Q: What is the starting design, and how does it sit on its target?

A: The target is rubrerythrin from Thermodesulfobacteriota: MPLINFGSILGFAEEIENQQLEFYNDVLKNSDCHACHAPFETFAKAAKKRVKEVLRVRRENVTEMILETIEGFERKAFLITLEDVSAMAPRAVAHNALELSNRSISFYKEAAQRLKGQAEVALALKNLAKKHGKELKKLQEL

The starting design is a 64-residue minibinder: SPDNALLLRLYQQVARQFGIEDQDEFDELLDLFLAEDDGEDDMSDEESAARFAAWLQRYREENQ

Predicted starting complex, target first:
């Protein structure tokens, strides 16, 4: 389904942030990944804060007028399907964590560009991309 | 958000102090700054703007 306006874009942002939150929480249930639980607990807390930020942006901008629909911005380009995370080998956990972060960075950068006419919303999306970029760097150091 | 509006105005004021008034140039430079900046997630809007100003100063010196 296409991401045609502010509402659908922020709705998908909420979806992918909840996916990352659930992923991090499920890593904490994975007994094979005990050595990495402390950083993943931190990532889960950060993801929860980002969900709240997305909800705040939606709530505070619900009355924004979008005069034109967006074309060529497709949610399917940003979908990731995950297997049972609590049973993943540690190498697969690390791979999927990096994939989710790279996906979210790409999504937020494109979303900010597509909504650049709404400068305050675009800045919020750029800041979310920045937070994912910092998290990616931490993941690469594990 | 009121917080995002203030932060945006502060970034724009910093850019104007460096003679950057073209919107596309501002957006591009702000994107580069945000990609490189390692500042704390909870720093104040004023601190964020100060970091942007310092980054622009270094950027200009490196690209003369």
């Amino acid at each position: 389904m296409p991401l045609i306006n502010f509402g659908s874009i922020l709705g998908f942002a909420e979806e992918i942030e909840n996916q990352q939150l659930e992923f991090y929480n499920d890593v904490l249930k994975n007994s094979d990944c005990h050595a990495c639980h402390a950083p993943f607990e931190t990532f889960a807390k950060a993801a929860k804060k980002r969900v709240k930020e997305v909800l705040r942006v939606r709530r505070e901008n619900v009355t924004e007028m979008i005069l034109e629909t967006i074309e060529g911005f497709e949610r399917k380009a940003f979908l990731i399907t995950l297997e049972d995370v609590s049973a993943m080998a540690p190498r697969a956990v690390a791979h999927n964590a990096l994939e989710l972060s790279n996906r979210s960075i790409s999504f937020y950068k494109e979303a900010a560009q597509r909504l650049k006419g709404q400068a305050e919303v675009a800045l919020a999306l750029k800041n979310l991309a920045k937070k994912h970029g910092k998290e990616l760097k931490k993941l690469q150091e594990l | 958000s009121p917080d995002n509006a203030l932060l945006l105005r502060l970034y724009q004021q910093v850019a104007r102090q460096f003679g950057i008034e073209d919107q596309d140039e501002f957006d591009e430079l702000l994107d580069l700054f945000l990609a490189e900046d390692d500042g704390e997630d909870d720093m104040s809007d004023e601190e964020s703007a100060a970091r942007f100003a310092a980054w622009l100063q270094r950027y200009r010196e490196e690209n003369q």

Structures and binding effects here are all computed from models, not measured.

The binder's first helix lays Ala5, Leu7, Leu8 and Tyr11 against target Ala119, Glu120 and Leu123, while Ser1 hydrogen-bonds to target Arg56 and Glu60. The second helix and following loop meet a row of target lysines. Binder Asp31 and Leu34 contact Lys126, Asp37 pairs with Lys130, the Gly39 backbone bonds to Lys134, and Asp41 rests against Lys131 while pairing with Lys134.

Q: How does the candidate with A5N and M43W fare?

A: It is a predicted loss, with no reliable docking. Binder Ala5 sits against target Glu120, where asparagine may be too large, while loop residue Met43 has no stable contact. Either swap could be responsible.

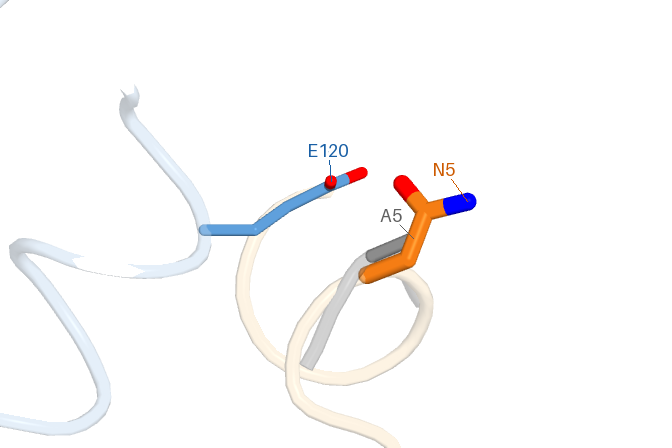
A5N beside target Glu120, with the old side chain gray, the new one orange and target residues blue. Only one of the repeated predictions is pictured each time, with dashes for its possible hydrogen bonds; the discussion ignores those that don't recur across predictions.

Q: What about L7F with D41E?

A: The predicted loss is large, and the model cannot place the binder confidently. Phenylalanine might crowd target Leu123, or the longer glutamate might misalign the salt bridge to target Lys134.

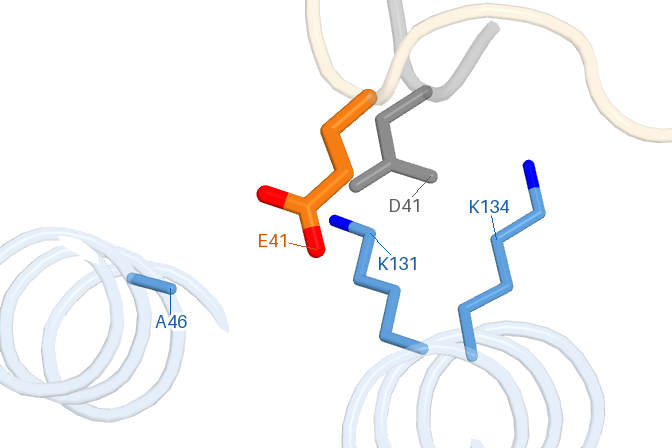
D41E with target Ala46, Lys131 and Lys134.

Q: And Q17R with A35D?

A: The pair is predicted to be helpful and becomes the incumbent. In the second helix, Asp35 forms a salt bridge to target Lys109 that alanine cannot. Binder position 17 has no lasting contact either way, so the bridge is the likelier cause, though neither swap is tested alone.

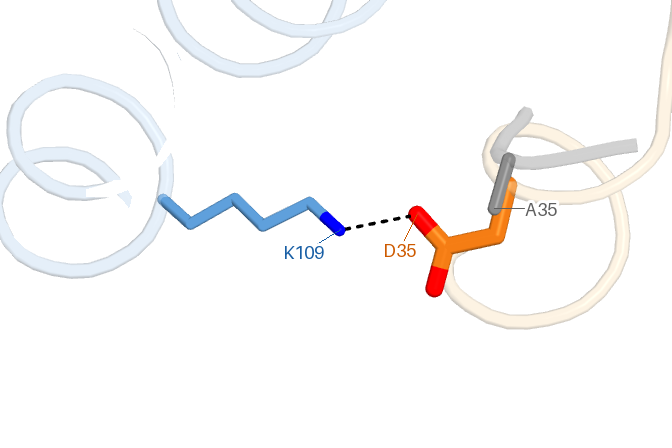
A35D with target Lys109.

Q: What do D38E and D41H do in the acidic loop?

A: They bring a large predicted loss and no dependable pose. In the incumbent, Asp38 only grazes target Lys134, while Asp41 pairs with it. Histidine removes that negative charge, a plausible cause, but Glu38 may contribute.

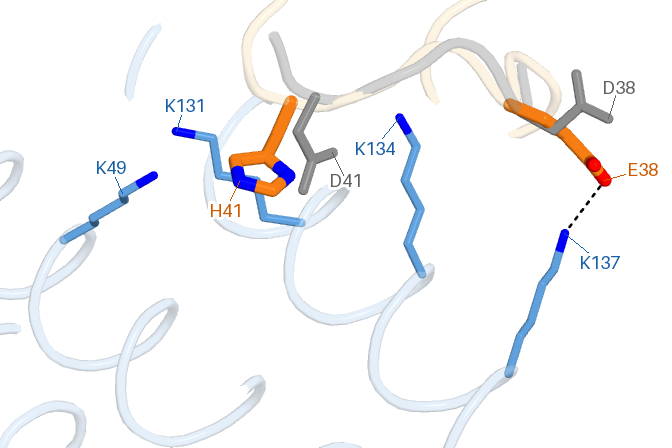
D41H and D38E with target Lys49, Lys131, Lys134 and Lys137.

Q: And D38S alone?

A: It is predicted to be harmful. Serine grazes target Lys134 just as aspartate does, but binder Leu34 loses the packing it has on target Lys130 in the incumbent. Asp38 may help through loop shape or general attraction to the lysines.

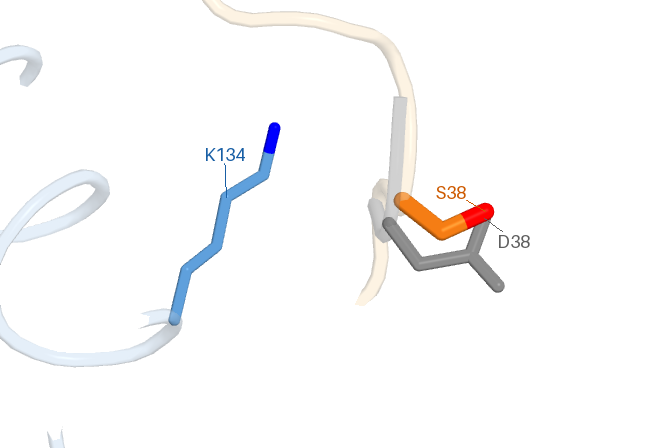
D38S with target Lys134.

Q: What happens with G39I, next along the loop?

A: A large loss is predicted, leaving the placement uncertain. Gly39 bonds to target Lys134 through its backbone, and bulky, branched isoleucine probably cannot adopt the same turn or fit the space.

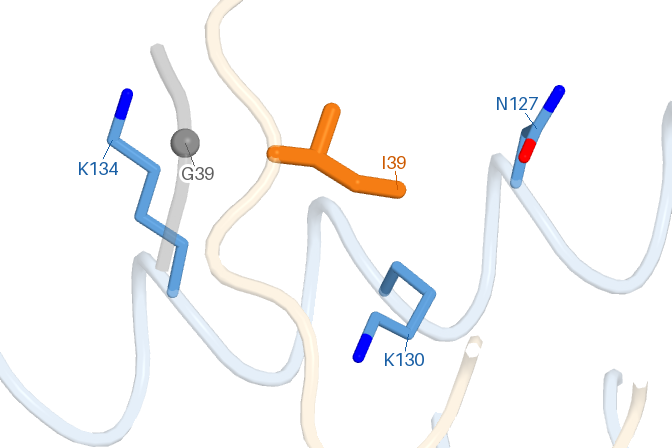
G39I with target Asn127, Lys130 and Lys134.

Q: How about V14A with D45P?

A: This candidate is a predicted gain and takes over as incumbent. Neither position, in the binder's first and third helices respectively, holds a contact with the target before or after. An effect on the binder's own fold is possible, but the contacts offer no explanation.

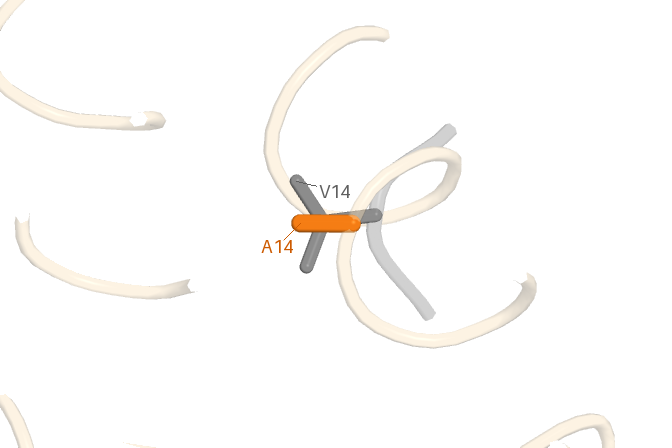
V14A, with no target residue close enough to draw.

Q: What does D27S do in the second helix?

A: It is predicted to be harmless, and the incumbent stays. A faint touch on target Lys126 becomes a hydrogen bond, perhaps only offsetting the lost charge.

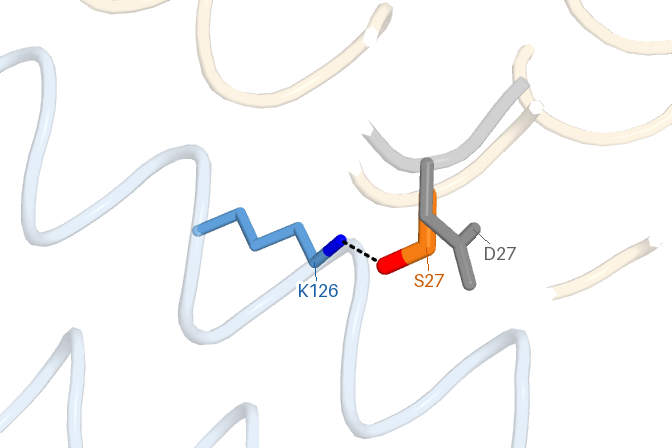
D27S with target Lys126.

Q: And D42K, in the loop?

A: The result is a predicted loss, even though binder Asp27 gains a salt bridge to target Lys126. Neither residue at position 42 keeps a target contact, but a positive charge may be unwelcome near so many lysines.

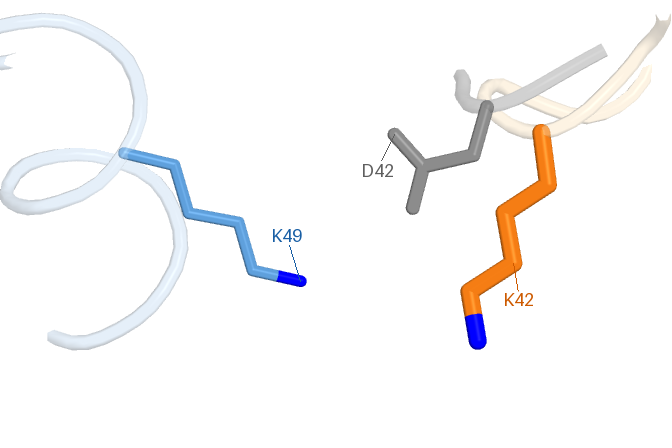
D42K with target Lys49.

Q: How do L8F and L34R fare together?

A: They are predicted to be very harmful, and no trustworthy pose emerges. Binder Leu8 packs against target Ala119, where a ring may not fit. Binder Leu34 lies on target Lys126 and Lys130, which could repel arginine. This candidate cannot separate the two.

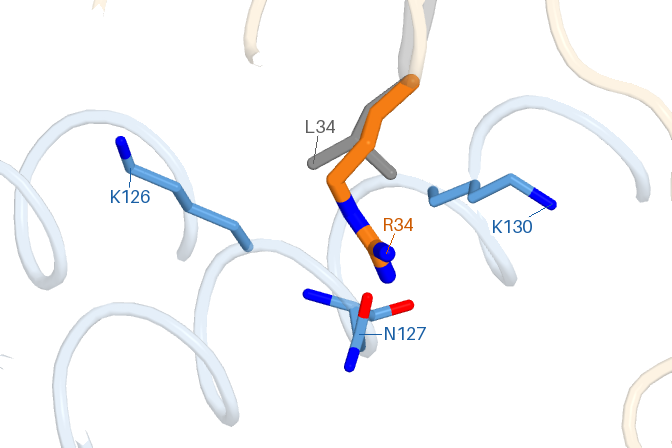
L34R, laid onto the earlier design's pose, with target Lys126, Asn127 and Lys130.

Q: What about S1G, at the binder's tip?

A: No real change is predicted, so the incumbent stands. The hydrogen bond to target Glu60 uses the backbone, and glycine keeps it.

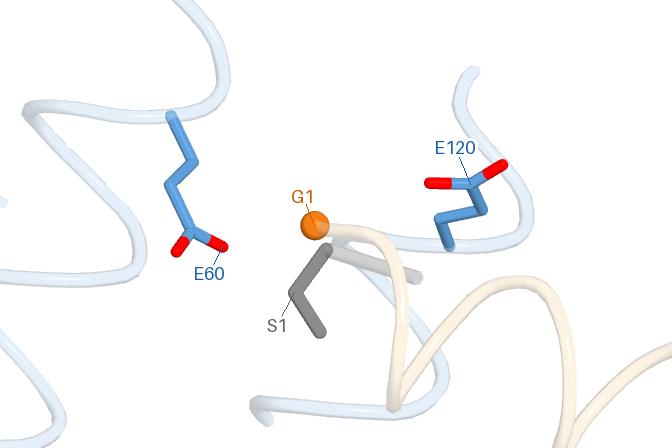
S1G with target Glu60 and Glu120.

Q: And L8S with E36Q?

A: That is a predicted loss. Ser8 only brushes target Ala119 and Leu123, giving up leucine's nonpolar packing. Binder position 36 has no firm contact either way, and Asp27 again gains a bridge to target Lys126. The lost packing is the likelier cause, although E36Q also removes a charge.

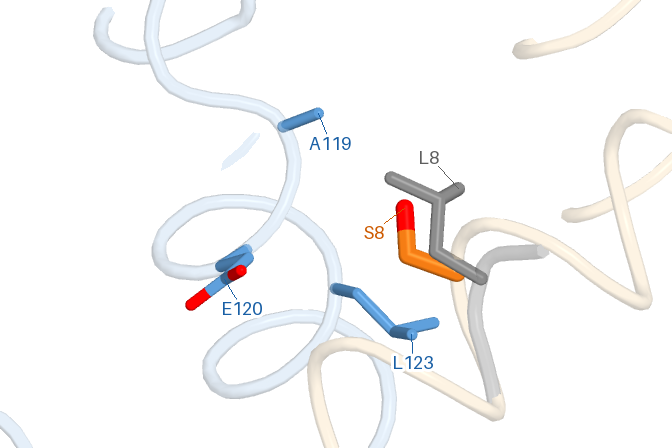
L8S with target Ala119, Glu120 and Leu123.

Q: What does N4Y do in the first helix?

A: It gives a predicted gain and a new incumbent. Asn4 merely skims target Glu120, Leu123, Ala124 and Asn127. Tyrosine packs against Glu53, Leu123, Ala124 and Asn127 and hydrogen-bonds to Glu53. Its ring seems to fill space that asparagine leaves open, with a hydroxyl suited to the polar rim.

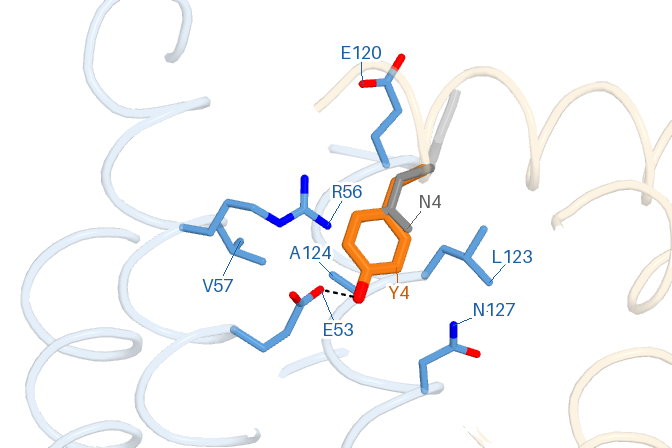
N4Y among target Glu53, Arg56, Val57, Glu120, Leu123, Ala124 and Asn127.

Q: And L34R by itself?

A: The predicted loss is large, again without a reliable pose, so this swap is damaging even without L8F. Leucine probably suits the hydrocarbon stems of target Lys126 and Lys130, whereas arginine brings like charges together.

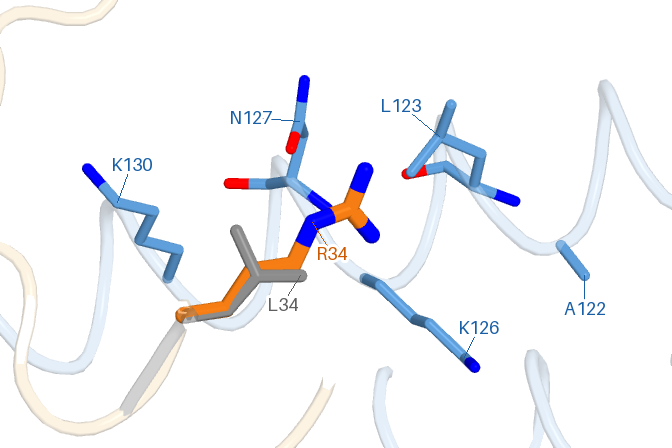
L34R, laid onto the earlier design's pose, with target Ala122, Leu123, Lys126, Asn127 and Lys130.

Q: How does P2I fare?

A: It is predicted to be helpful and joins the incumbent. Pro2 has no lasting contact, but Ile2 makes a backbone hydrogen bond to target Arg56, and binder Tyr4 gains one to target Asn127. Removing proline's constraint may let the tip settle differently.

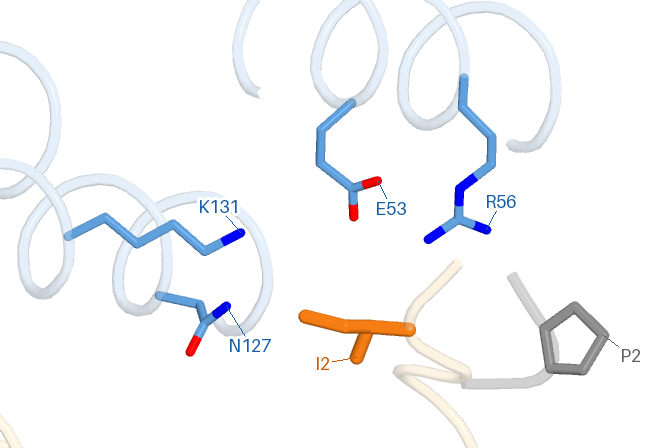
P2I, with the old binder laid onto the new pose, near target Glu53, Arg56, Asn127 and Lys131.

Q: What about S1G with D27E?

A: The pair is predicted to be harmless and is not kept. Binder Ser1 now packs on target Arg56, whereas glycine just skims Arg56 and Glu53. Binder Glu27 trades a faint touch on target Lys126 for a salt bridge to Lys116, and the binder's Asp35 backbone bonds to target Lys137, without net benefit.

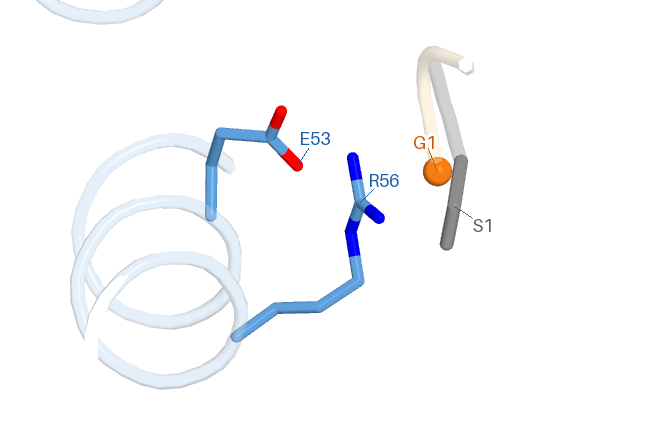
S1G with target Glu53 and Arg56.

Q: And S1G alone on this incumbent?

A: The prediction is again essentially unchanged, and Ser1 stays. Its packing on target Arg56 fades to a light touch with glycine, so that contact apparently matters little.

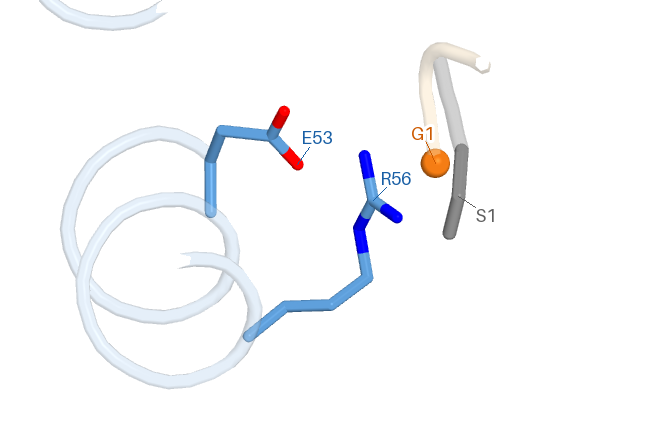
S1G beside target Glu53 and Arg56.

Q: What comes of D35I with E36D?

A: A loss is predicted. Binder Ile35 cannot keep the salt bridge to target Lys109, and the shorter Asp36 loses a slight touch on target Lys137. This fits a useful role for Asp35, without isolating it.

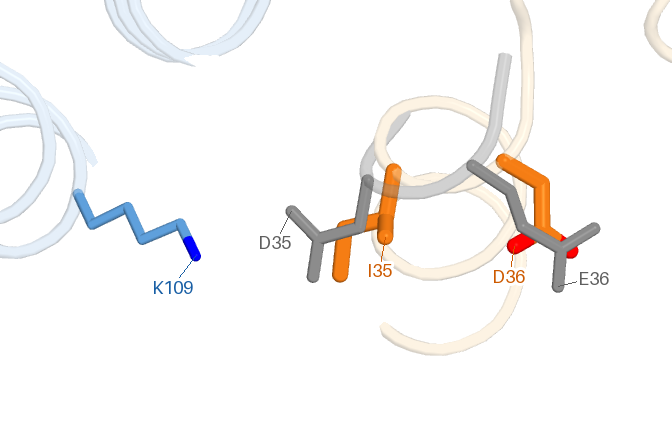
D35I and E36D with target Lys109.

Q: And E36L?

A: It is predicted to be harmless, leaving the incumbent in place. Leucine grazes target Lys137 as glutamate does, suggesting that charge is dispensable here.

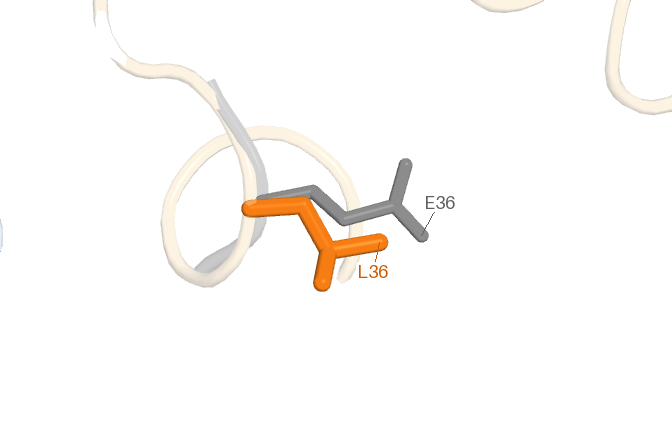
E36L, with no target residue near enough to draw.

Q: Which design comes out best overall?

A: The best carries P2I, N4Y, V14A, Q17R, A35D and D45P: SIDYALLLRLYQQAARRFGIEDQDEFDELLDLFLDEDDGEDDMSPEESAARFAAWLQRYREENQ

It shows a large predicted gain over the start, with a confidently modelled interface.

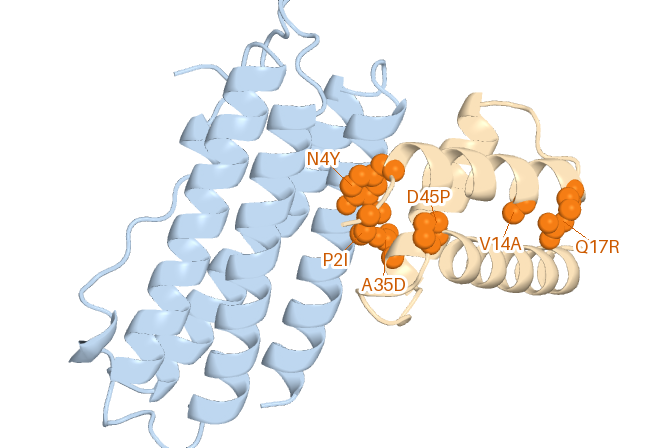
The final complex, with the target pale blue, the binder pale orange and side chains that differ from the start as orange spheres.

Q: So what does this target want from a binder?

A: The predictions favor nonpolar packing around target Ala119, Glu120 and Leu123, supplied by binder Ala5, Leu7, Leu8 and Tyr11. Beside them, they favor tyrosine at binder position 4, bonding to target Glu53 and Asn127, and isoleucine over proline at position 2, whose backbone reaches target Arg56.

Along the target's lysines, the favored design uses acids: Asp31 for Lys126, Asp35 for Lys109, Asp37 for Lys130 and Asp41 for Lys134. It also keeps Leu34 against the lysine stems, Gly39 in the loop and Asp38 beside it. Binder positions 1, 27 and 36 look tolerant, and extra polar contacts from position 27 bring no predicted gain.

The clearest things to avoid are positive charge at binder positions 34 and 42, bulk at 39 and serine at 38. Changes at 5, 7, 8 and 41 also look risky, though that evidence comes only from paired swaps.